Remodelling a nanobody interface on a ribosome silencing factor

The target is the ribosome silencing factor of Succinivibrio, possibly one domain of it, a protein that hinders the joining of the ribosomal subunits. The binder is a nanobody (VHH). Both the structures and the verdicts on binding described here are computed, and no experiment supports them.

Target sequence: MQTENHNTENLLERCLSILSDSKAHDIVNIDVSKASSLCDNAVICTGTSNRHVSAIAKRLEDKLYEYGYKHITLSGEQTGEWVIADLGEVMVHIMQDEVRRRYELDDLFNCMALGEA
Starting nanobody sequence: QVQLQESGGGLVQAGGSLRLSCAGSGRISDFLKVAWFRQAPGKEREFVSSILLPVGHPVYRDSVKGRFTIARDNAANAVYLQMNSLKPEDTAVYYCAATDDDTKEQYWGQGTQVTVSS

Co-folded model of the target and the binder:
């Protein structure tokens, strides 16, 4: 649902601020719009425990709801190992460090951003 | 080499349902992501839906949200696409594609035809 002017830019800025305020670690924002038709930005960050990961996701959802973003889908929140907040144009990956290193999403998304295979 | 096999396509009347299945020569859980694409005659291949397997997170093209459901079927070692309320504009060859967890390489099936008559 389209809700605001500069949707991706405003949404992205608000996401990054909320993640920082939630004490997420190693926040990375990668522009994947060249390789993806559905998502403009992949944001990856780290929580220190399953409880912290879930709390970051919940705060992100609550704060974005206050800004008027009504259709936010969370996946993985029950385990807290890897939670995805799907905001449409921005997809946020909140992961414990071990999980983040295992799946190497930072490298995958960086390759997409550079147009390399 | 990983080989993917789609099944479940066919001819159906508008408003009907089909379930497509994507199975691989190996364990489907070894993939990072499975996606469905479709291509109608004279058109470019377009994204339909995907599922990120470690988390179970689905993504859908806007035009199919609420009508299609993607999910993993562990018992069948497959990913399925349940397509409800089908429309003539859903007519296409449907392809599954899987992204390898380790190499990040993408593998494709040969496609299955879905035809929706009015």
């Amino acid at each position: 649902m389209q809700t605001e002017n500069h949707n991706t830019e405003n949404l992205l800025e608000r996401c990054l601020s909320i993640l920082s305020d939630s004490k997420a670690h190693d926040i990375v924002n990668i522009d994947v719009s060249k390789a993806s038709s559905l998502c403009d930005n992949a944001v990856i960050c780290t929580g220190t425990s399953n409880r912290h990961v879930s709390a970051i996701a919940k705060r992100l959802e609550d704060k974005l709801y206050e800004y008027g973003y009504k259709h936010i889908t969370l996946s993985g929140e029950q385990t807290g190992e890897w939670v995805i907040a799907d905001l449409g144009e921005v997809m946020v990956h909140i992961m414990q460090d071990e999980v983040r290193r295992r799946y190497e999403l930072d490298d995958l998304f960086n390759c997409m951003a550079l147009g390399e295979a | 080499q990983v080989q993917l096999q789609e099944s479940g396509g066919g001819l159906v009347q508008a408003g009907g349902s089909l379930r497509l299945s994507c199975a691989g020569s190996g364990r489907i859980s070894d993939f990072l992501k499975v996606a469905w694409f479709r291509q109608a005659p004279g058109k470019e291949r377009e994204f339909v839906s995907s599922i990120l397997l470690p988390v179970g997170h689905p993504v859908y093209r806007d035009s199919v949200k609420g009508r299609f459901t993607i999910a993993r079927d562990n018992a069948a070692n497959a990913v399925y696409l349940q397509m409800n309320s089908l429309k003539p504009e859903d007519t296409a060859v449907y392809y599954c594609a899987a992204t390898d967890d380790d190499t990040k390489e993408q593998y494709w099936g040969q496609g299955t035809q879905v035809t929706v008559s009015s």

Residues are numbered sequentially along each chain, not by an antibody scheme. The site poses a mixed chemical problem. Its centre is greasy and partly aromatic, with Trp82 and Ile84 on strands and Tyr103, Leu105 and Leu108 on helices. Around it lie polar and charged groups: Ser75, Asp86, Arg102 and Glu104. A binder must bury nonpolar surface while still giving the polar groups partners. In the starting design, Leu32 of CDR1 and Leu52, Pro54 and Val55 of CDR2 cover the greasy centre. His57 of CDR2 hydrogen-bonds to Ser75 and Asp86, Lys104 of CDR3 reaches the helix at Tyr103 and Leu108, Asp101 of CDR3 lies against Tyr103, and the framework residue Phe47 rests on Leu38.

Each design below carries one mutation and is compared with the current lead, which is at first the starting design.

1. Mutation P54V, in CDR2, is predicted to be strongly damaging, and the lead is unchanged. In the lead, the binder's Pro54 sits against the target's Trp82 and Tyr103. With valine, the model no longer places the residue with confidence, so no new contacts can be read. Valine is also nonpolar, so greasiness alone does not account for the loss; the missing proline ring, which stiffens the backbone, may contribute.

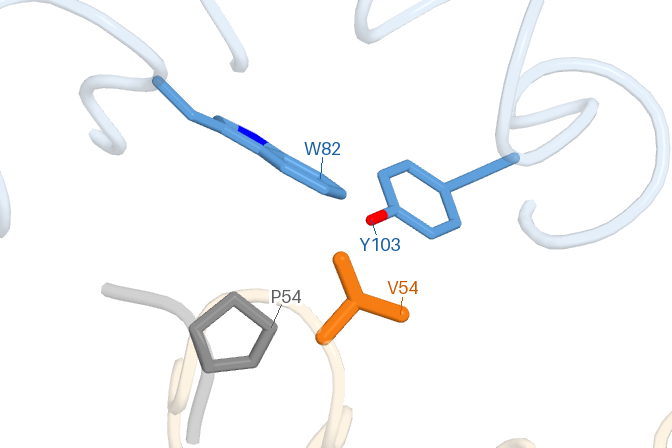
Close-up of P54V near target residues Trp82 and Tyr103, with the old side chain gray, the new one orange and the target's residues blue. These views use one predicted model apiece and draw its polar contacts as dashes; the description keeps to bonds found in a majority of the models.

2. L32A shortens a CDR1 side chain and is predicted to be strongly damaging; the lead stands. Leu32 covers the target's Trp82 and Tyr103, whereas Ala32 has no reliably predicted placement. Alanine probably offers too little nonpolar surface for this greasy spot.

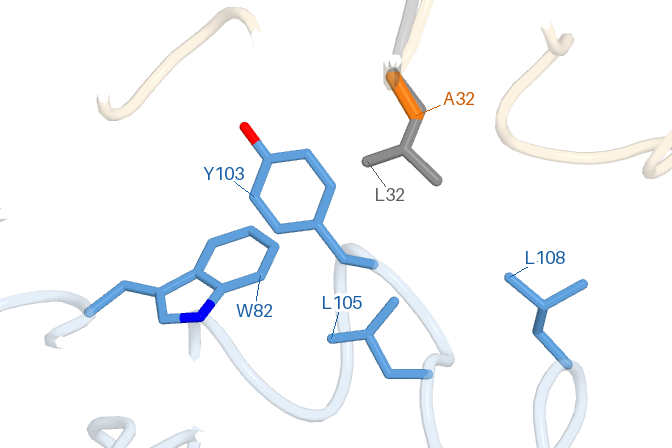
Close-up of L32A, laid onto the earlier design's pose, near target residues Trp82, Tyr103, Leu105 and Leu108.

3. In CDR2, L52I is expected to be severely damaging and is not carried forward. Leu52 lies on the target's Trp82 and Ile84, and the model gives Ile52 no dependable position there. The two side chains are equally large and equally nonpolar, so the difference presumably lies in their branching, though the contacts cannot confirm this.

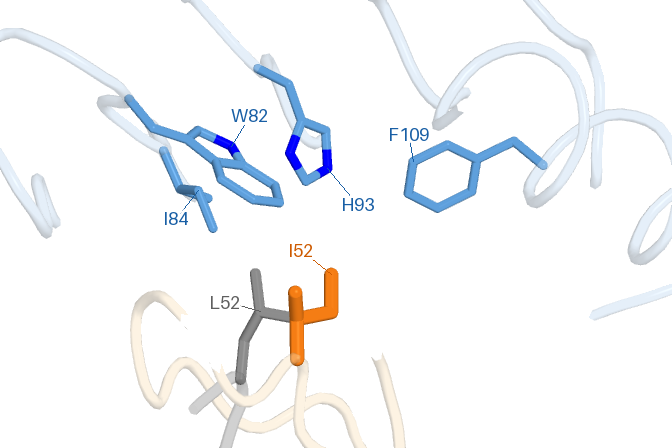
Close-up of L52I near target residues Trp82, Ile84, His93 and Phe109.

4. The prediction for H57Q, also in CDR2, is strongly damaging, which leaves the lead in place. His57 hydrogen-bonds to the target's Ser75 and Asp86 and also touches Ile84. Gln57 cannot be placed confidently. Glutamine can form hydrogen bonds too, but it lacks the aromatic ring, which may be what this mixed polar and greasy spot needs.

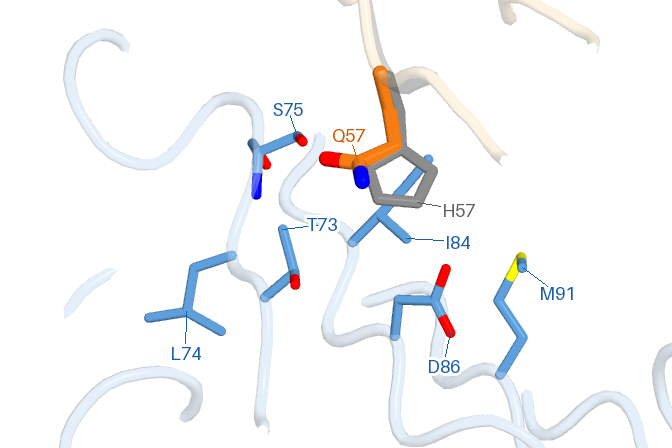
Close-up of H57Q, laid onto the earlier design's pose, near target residues Ser75, Ile84 and Asp86.

5. With P54L, the design is predicted to be strongly damaged, and Pro54 is kept. The proline's contacts with the target's Trp82 and Tyr103 give way to a leucine whose position the model leaves uncertain. Leucine is larger and fully nonpolar, so added greasy bulk does not appear to make up for the lost proline.

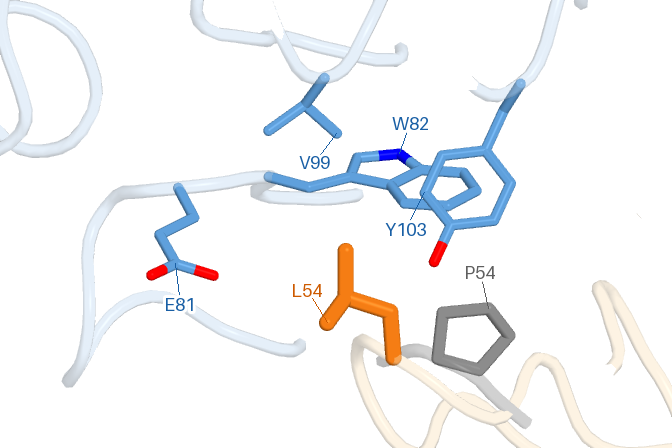
Close-up of P54L near target residues Glu81, Trp82, Val99 and Tyr103.

6. L32R puts a long, positively charged side chain into CDR1 and is predicted to be strongly damaging. The lead keeps Leu32, which rests on the target's Trp82 and Tyr103. No trustworthy placement emerges for Arg32, plausibly because burying a charge against nonpolar surface is costly.

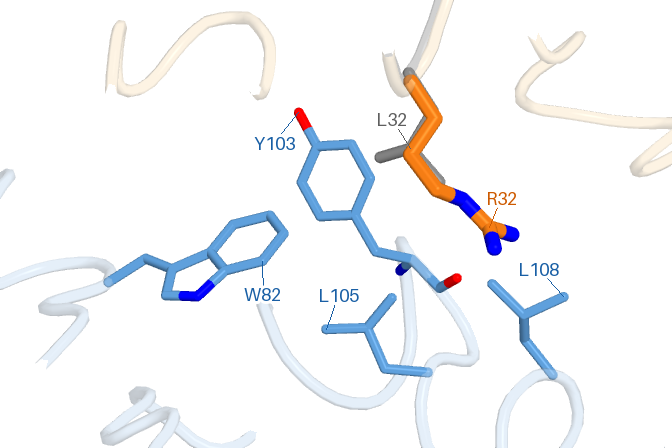
Close-up of L32R, laid onto the earlier design's pose, near target residues Trp82, Tyr103, Leu105 and Leu108.

7. L32I is predicted to be advantageous, and Ile32 enters the current lead. The leucine touches the target's Trp82 and Tyr103; the isoleucine keeps Tyr103, gives up Trp82 and gains Leu108. Isoleucine preserves the size and nonpolar character of leucine, which fits a greasy spot, but trading one contact for another does not by itself explain the gain.

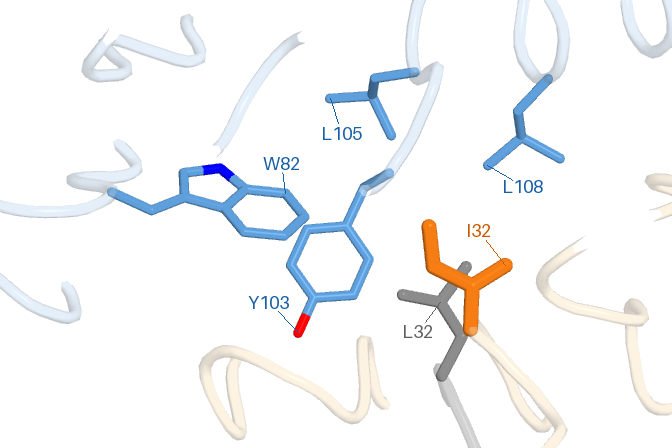
Close-up of L32I near target residues Trp82, Tyr103, Leu105 and Leu108.

8. K104L, in CDR3, is predicted to be damaging, so the lead retains its lysine. The side chain of Lys104 hydrogen-bonds to the backbone of the target's Tyr103 and lies along Glu104, Asp107 and Leu108. Leu104 keeps only Asp107 and Leu108. A nonpolar side chain cannot replace the hydrogen bond, nor offer a positive charge to the acidic residues nearby, and this probably accounts for the loss.

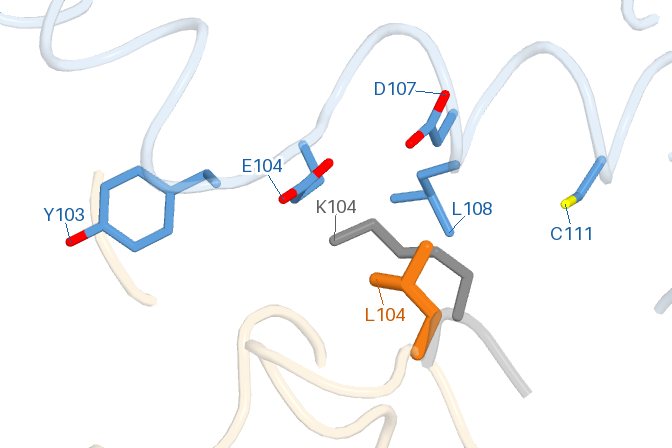
Close-up of K104L near target residues Tyr103, Glu104, Asp107 and Leu108.

9. For G56D, in CDR2, the prediction is again damaging, and Gly56 remains. Neither the glycine nor the aspartate makes a steady contact with the target. The one recorded change is next door, where the binder's Val55 loses its contact with Ser75. Whether that small loss is the cause remains open.

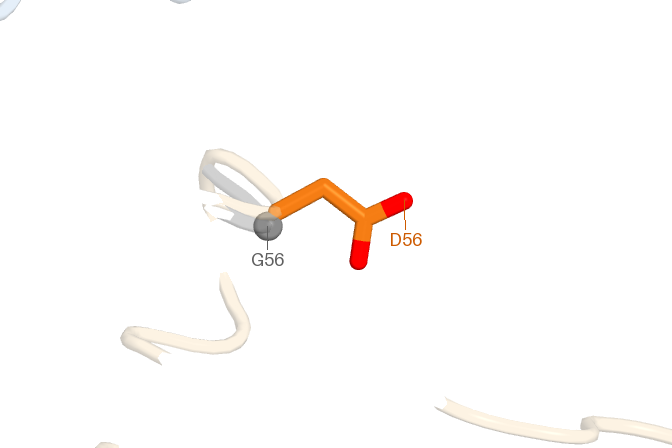
Close-up of G56D, with no target residue near enough to be drawn.

10. V55I adds one carbon to a CDR2 side chain and is predicted to be damaging; the lead is unchanged. Val55 touches the target's Ser75, Trp82 and Ile84, and Ile55 keeps all three while adding Gly76. The contacts therefore do not explain the result, although the extra bulk may fit poorly.

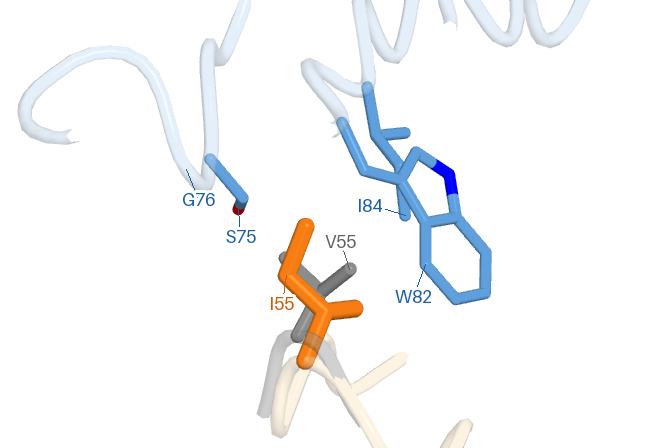
Close-up of V55I near target residues Ser75, Gly76, Trp82 and Ile84.

11. D101I, in CDR3, is predicted to be advantageous, and Ile101 joins Ile32 in the current lead. Asp101 forms a salt bridge with the target's Arg102 and lies against Tyr103. Ile101 keeps the Tyr103 contact, while the neighbouring binder residue Asp102 takes up the salt bridge with Arg102. A nonpolar side chain probably suits the face of Tyr103 better, and the charge pairing survives in this model.

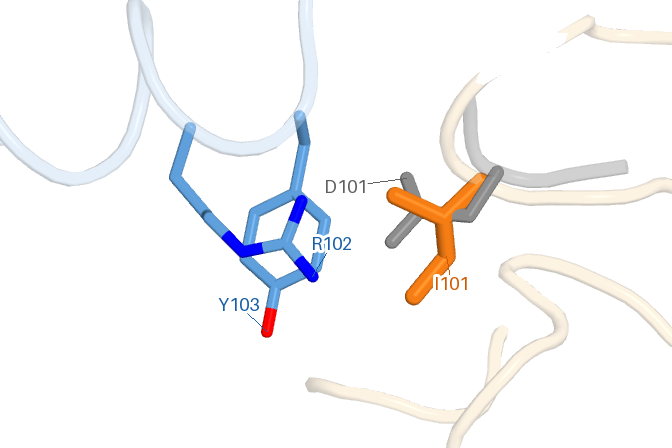
Close-up of D101I near target residues Arg102 and Tyr103.

12. K104L, now tested on the lead that carries Ile32 and Ile101, is predicted to be strongly damaging and is not kept. Lys104 here makes a salt bridge with the target's Glu104 as well as its hydrogen bond to the backbone of Tyr103. Leu104 loses both, touching only Asp107 and Leu108. The binder's Asp102 also loses its salt bridge with Arg102, while Val59 gains a contact with Leu38. The lost polar and charged pairings are the likeliest reason.

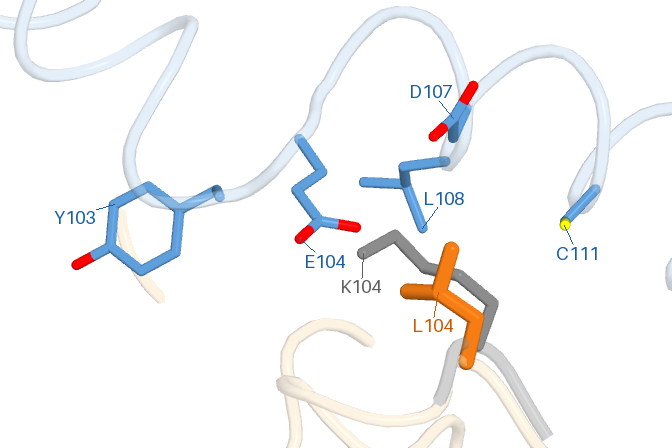
Close-up of K104L in the later lead, near target residues Tyr103, Glu104, Asp107 and Leu108.

13. Strong damage is predicted for V55P, in CDR2, and Val55 stays. The valine's contacts with the target's Trp82 and Ile84 persist in Pro55, but the one with Ser75 disappears, and the binder's Leu52 lets go of Trp82. Proline restricts the backbone, which may disturb the loop around it.

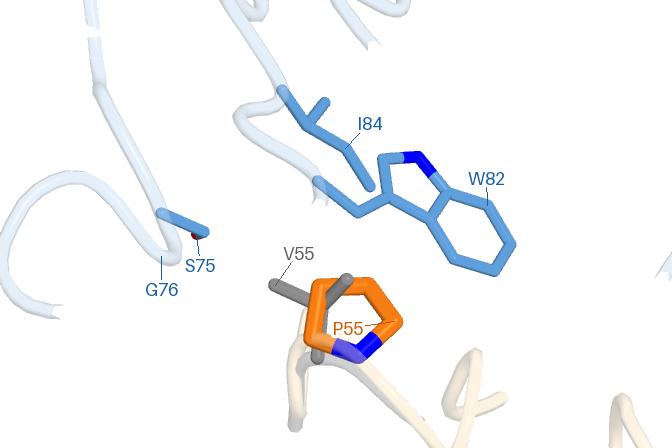
Close-up of V55P near target residues Ser75, Gly76, Trp82 and Ile84.

14. L52K is predicted to be strongly damaging, so CDR2 keeps Leu52. That leucine covers the target's Trp82 and Ile84; the lysine that replaces it has no firm predicted position. A positive charge is likely a poor match for these nonpolar neighbours.

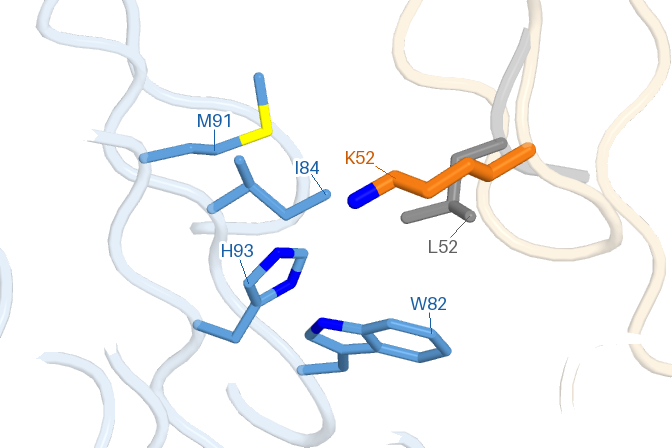
Close-up of L52K, laid onto the earlier design's pose, near target residues Trp82, Ile84, Met91 and His93.

15. P54F brings an aromatic ring into CDR2 and is predicted to be damaging; the lead holds. Phe54 retains proline's contacts with the target's Trp82 and Tyr103 and adds Glu81, and the binder's Ile101 gains Arg102. Against this, the binder's Leu52 loses Trp82. The larger ring may crowd its neighbour, at a cost that its own added contact does not repay.

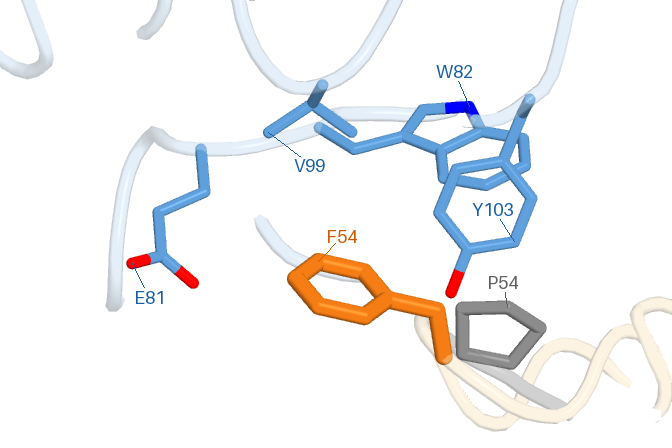
Close-up of P54F near target residues Glu81, Trp82, Val99 and Tyr103.

16. H57R, in CDR2, is predicted to be strongly damaging, and the histidine is retained. His57 hydrogen-bonds to the target's Ser75 and Asp86 and lies against Ile84. A positive charge might seem welcome beside Asp86, yet Arg57 has no confident placement. Arginine is longer than histidine and has no aromatic ring, either of which could matter.

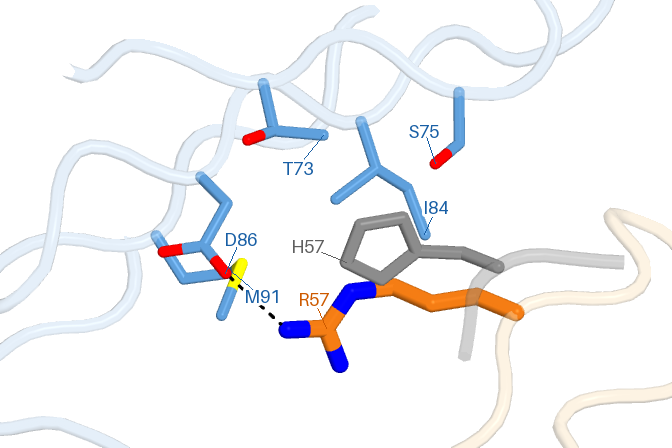
Close-up of H57R near target residues Thr73, Ser75, Ile84, Asp86 and Met91.

17. L52W, in CDR2, is predicted to be highly advantageous, and Trp52 enters the current lead. Leu52 reaches only the target's Trp82 and Ile84. Trp52 keeps both and extends to Met91, His93, Leu108 and Phe109, while the binder's Ile32 gains contact with Trp82. The large aromatic side chain probably buries much more of the greasy surface.

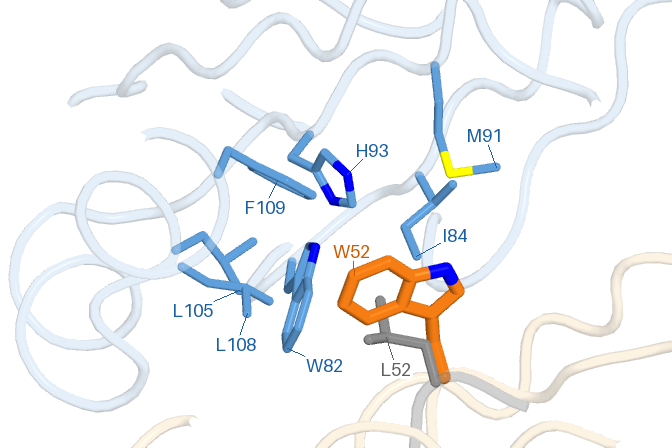
Close-up of L52W near target residues Trp82, Ile84, Met91, His93, Leu108 and Phe109.

18. I32K, in CDR1, is predicted to be strongly damaging, and Ile32 is kept. In the lead, Ile32 touches the target's Trp82, Tyr103 and Leu105; Lys32 has no placement the model can support. As a charged residue facing nonpolar surface, it likely pays a high price for burial.

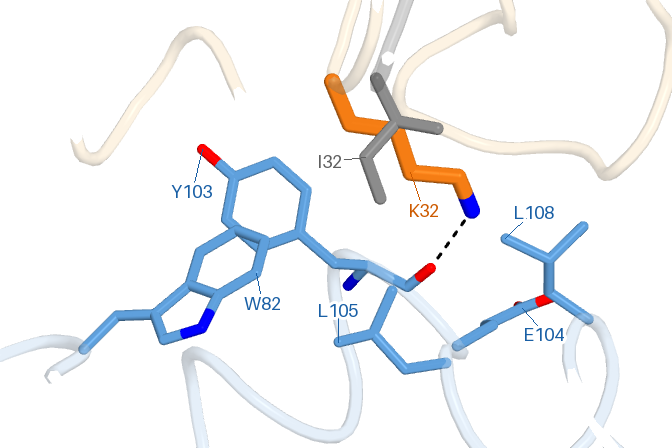
Close-up of I32K near target residues Trp82, Tyr103, Glu104, Leu105 and Leu108.

The best design overall therefore carries L32I + D101I + L52W. It is predicted to be far better than the starting design, with a confidently modelled interface.

Final nanobody sequence: QVQLQESGGGLVQAGGSLRLSCAGSGRISDFIKVAWFRQAPGKEREFVSSIWLPVGHPVYRDSVKGRFTIARDNAANAVYLQMNSLKPEDTAVYYCAATDIDTKEQYWGQGTQVTVSS

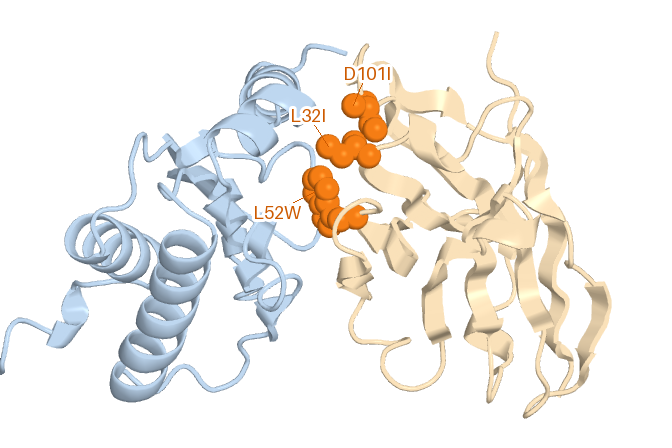
The whole final complex, with the target pale blue, the binder pale orange and the side chains that differ from the start shown as orange spheres.

What this target wants, as far as the predictions show, is a nonpolar core with a few well-kept polar partners. At position 52 they favor a large aromatic: tryptophan spans the patch from Trp82 to Phe109, while isoleucine and lysine both fail. Position 32 calls for a branched nonpolar side chain of leucine's size, with isoleucine preferred; alanine is too small, and arginine and lysine bring unwanted charge. Position 101 accepts isoleucine against Tyr103, though only that replacement is tested.

The polar positions look less forgiving. Histidine at 57 serves Ser75, Asp86 and Ile84 together, and neither glutamine nor arginine replaces it. Lysine at 104 should stay, since leucine is disfavored in both leads where it is tried.

The rest of CDR2 is best left alone. Proline at 54 outperforms valine, leucine and phenylalanine, and valine at 55 outperforms isoleucine and proline, although the contacts only partly show why. Glycine at 56 is preferred to aspartate, for reasons that remain unclear. Overall, the predictions favor adding aromatic surface where the greasy patch has room, and they advise against placing charge on that patch, removing the polar anchors or reshaping the loop that holds them.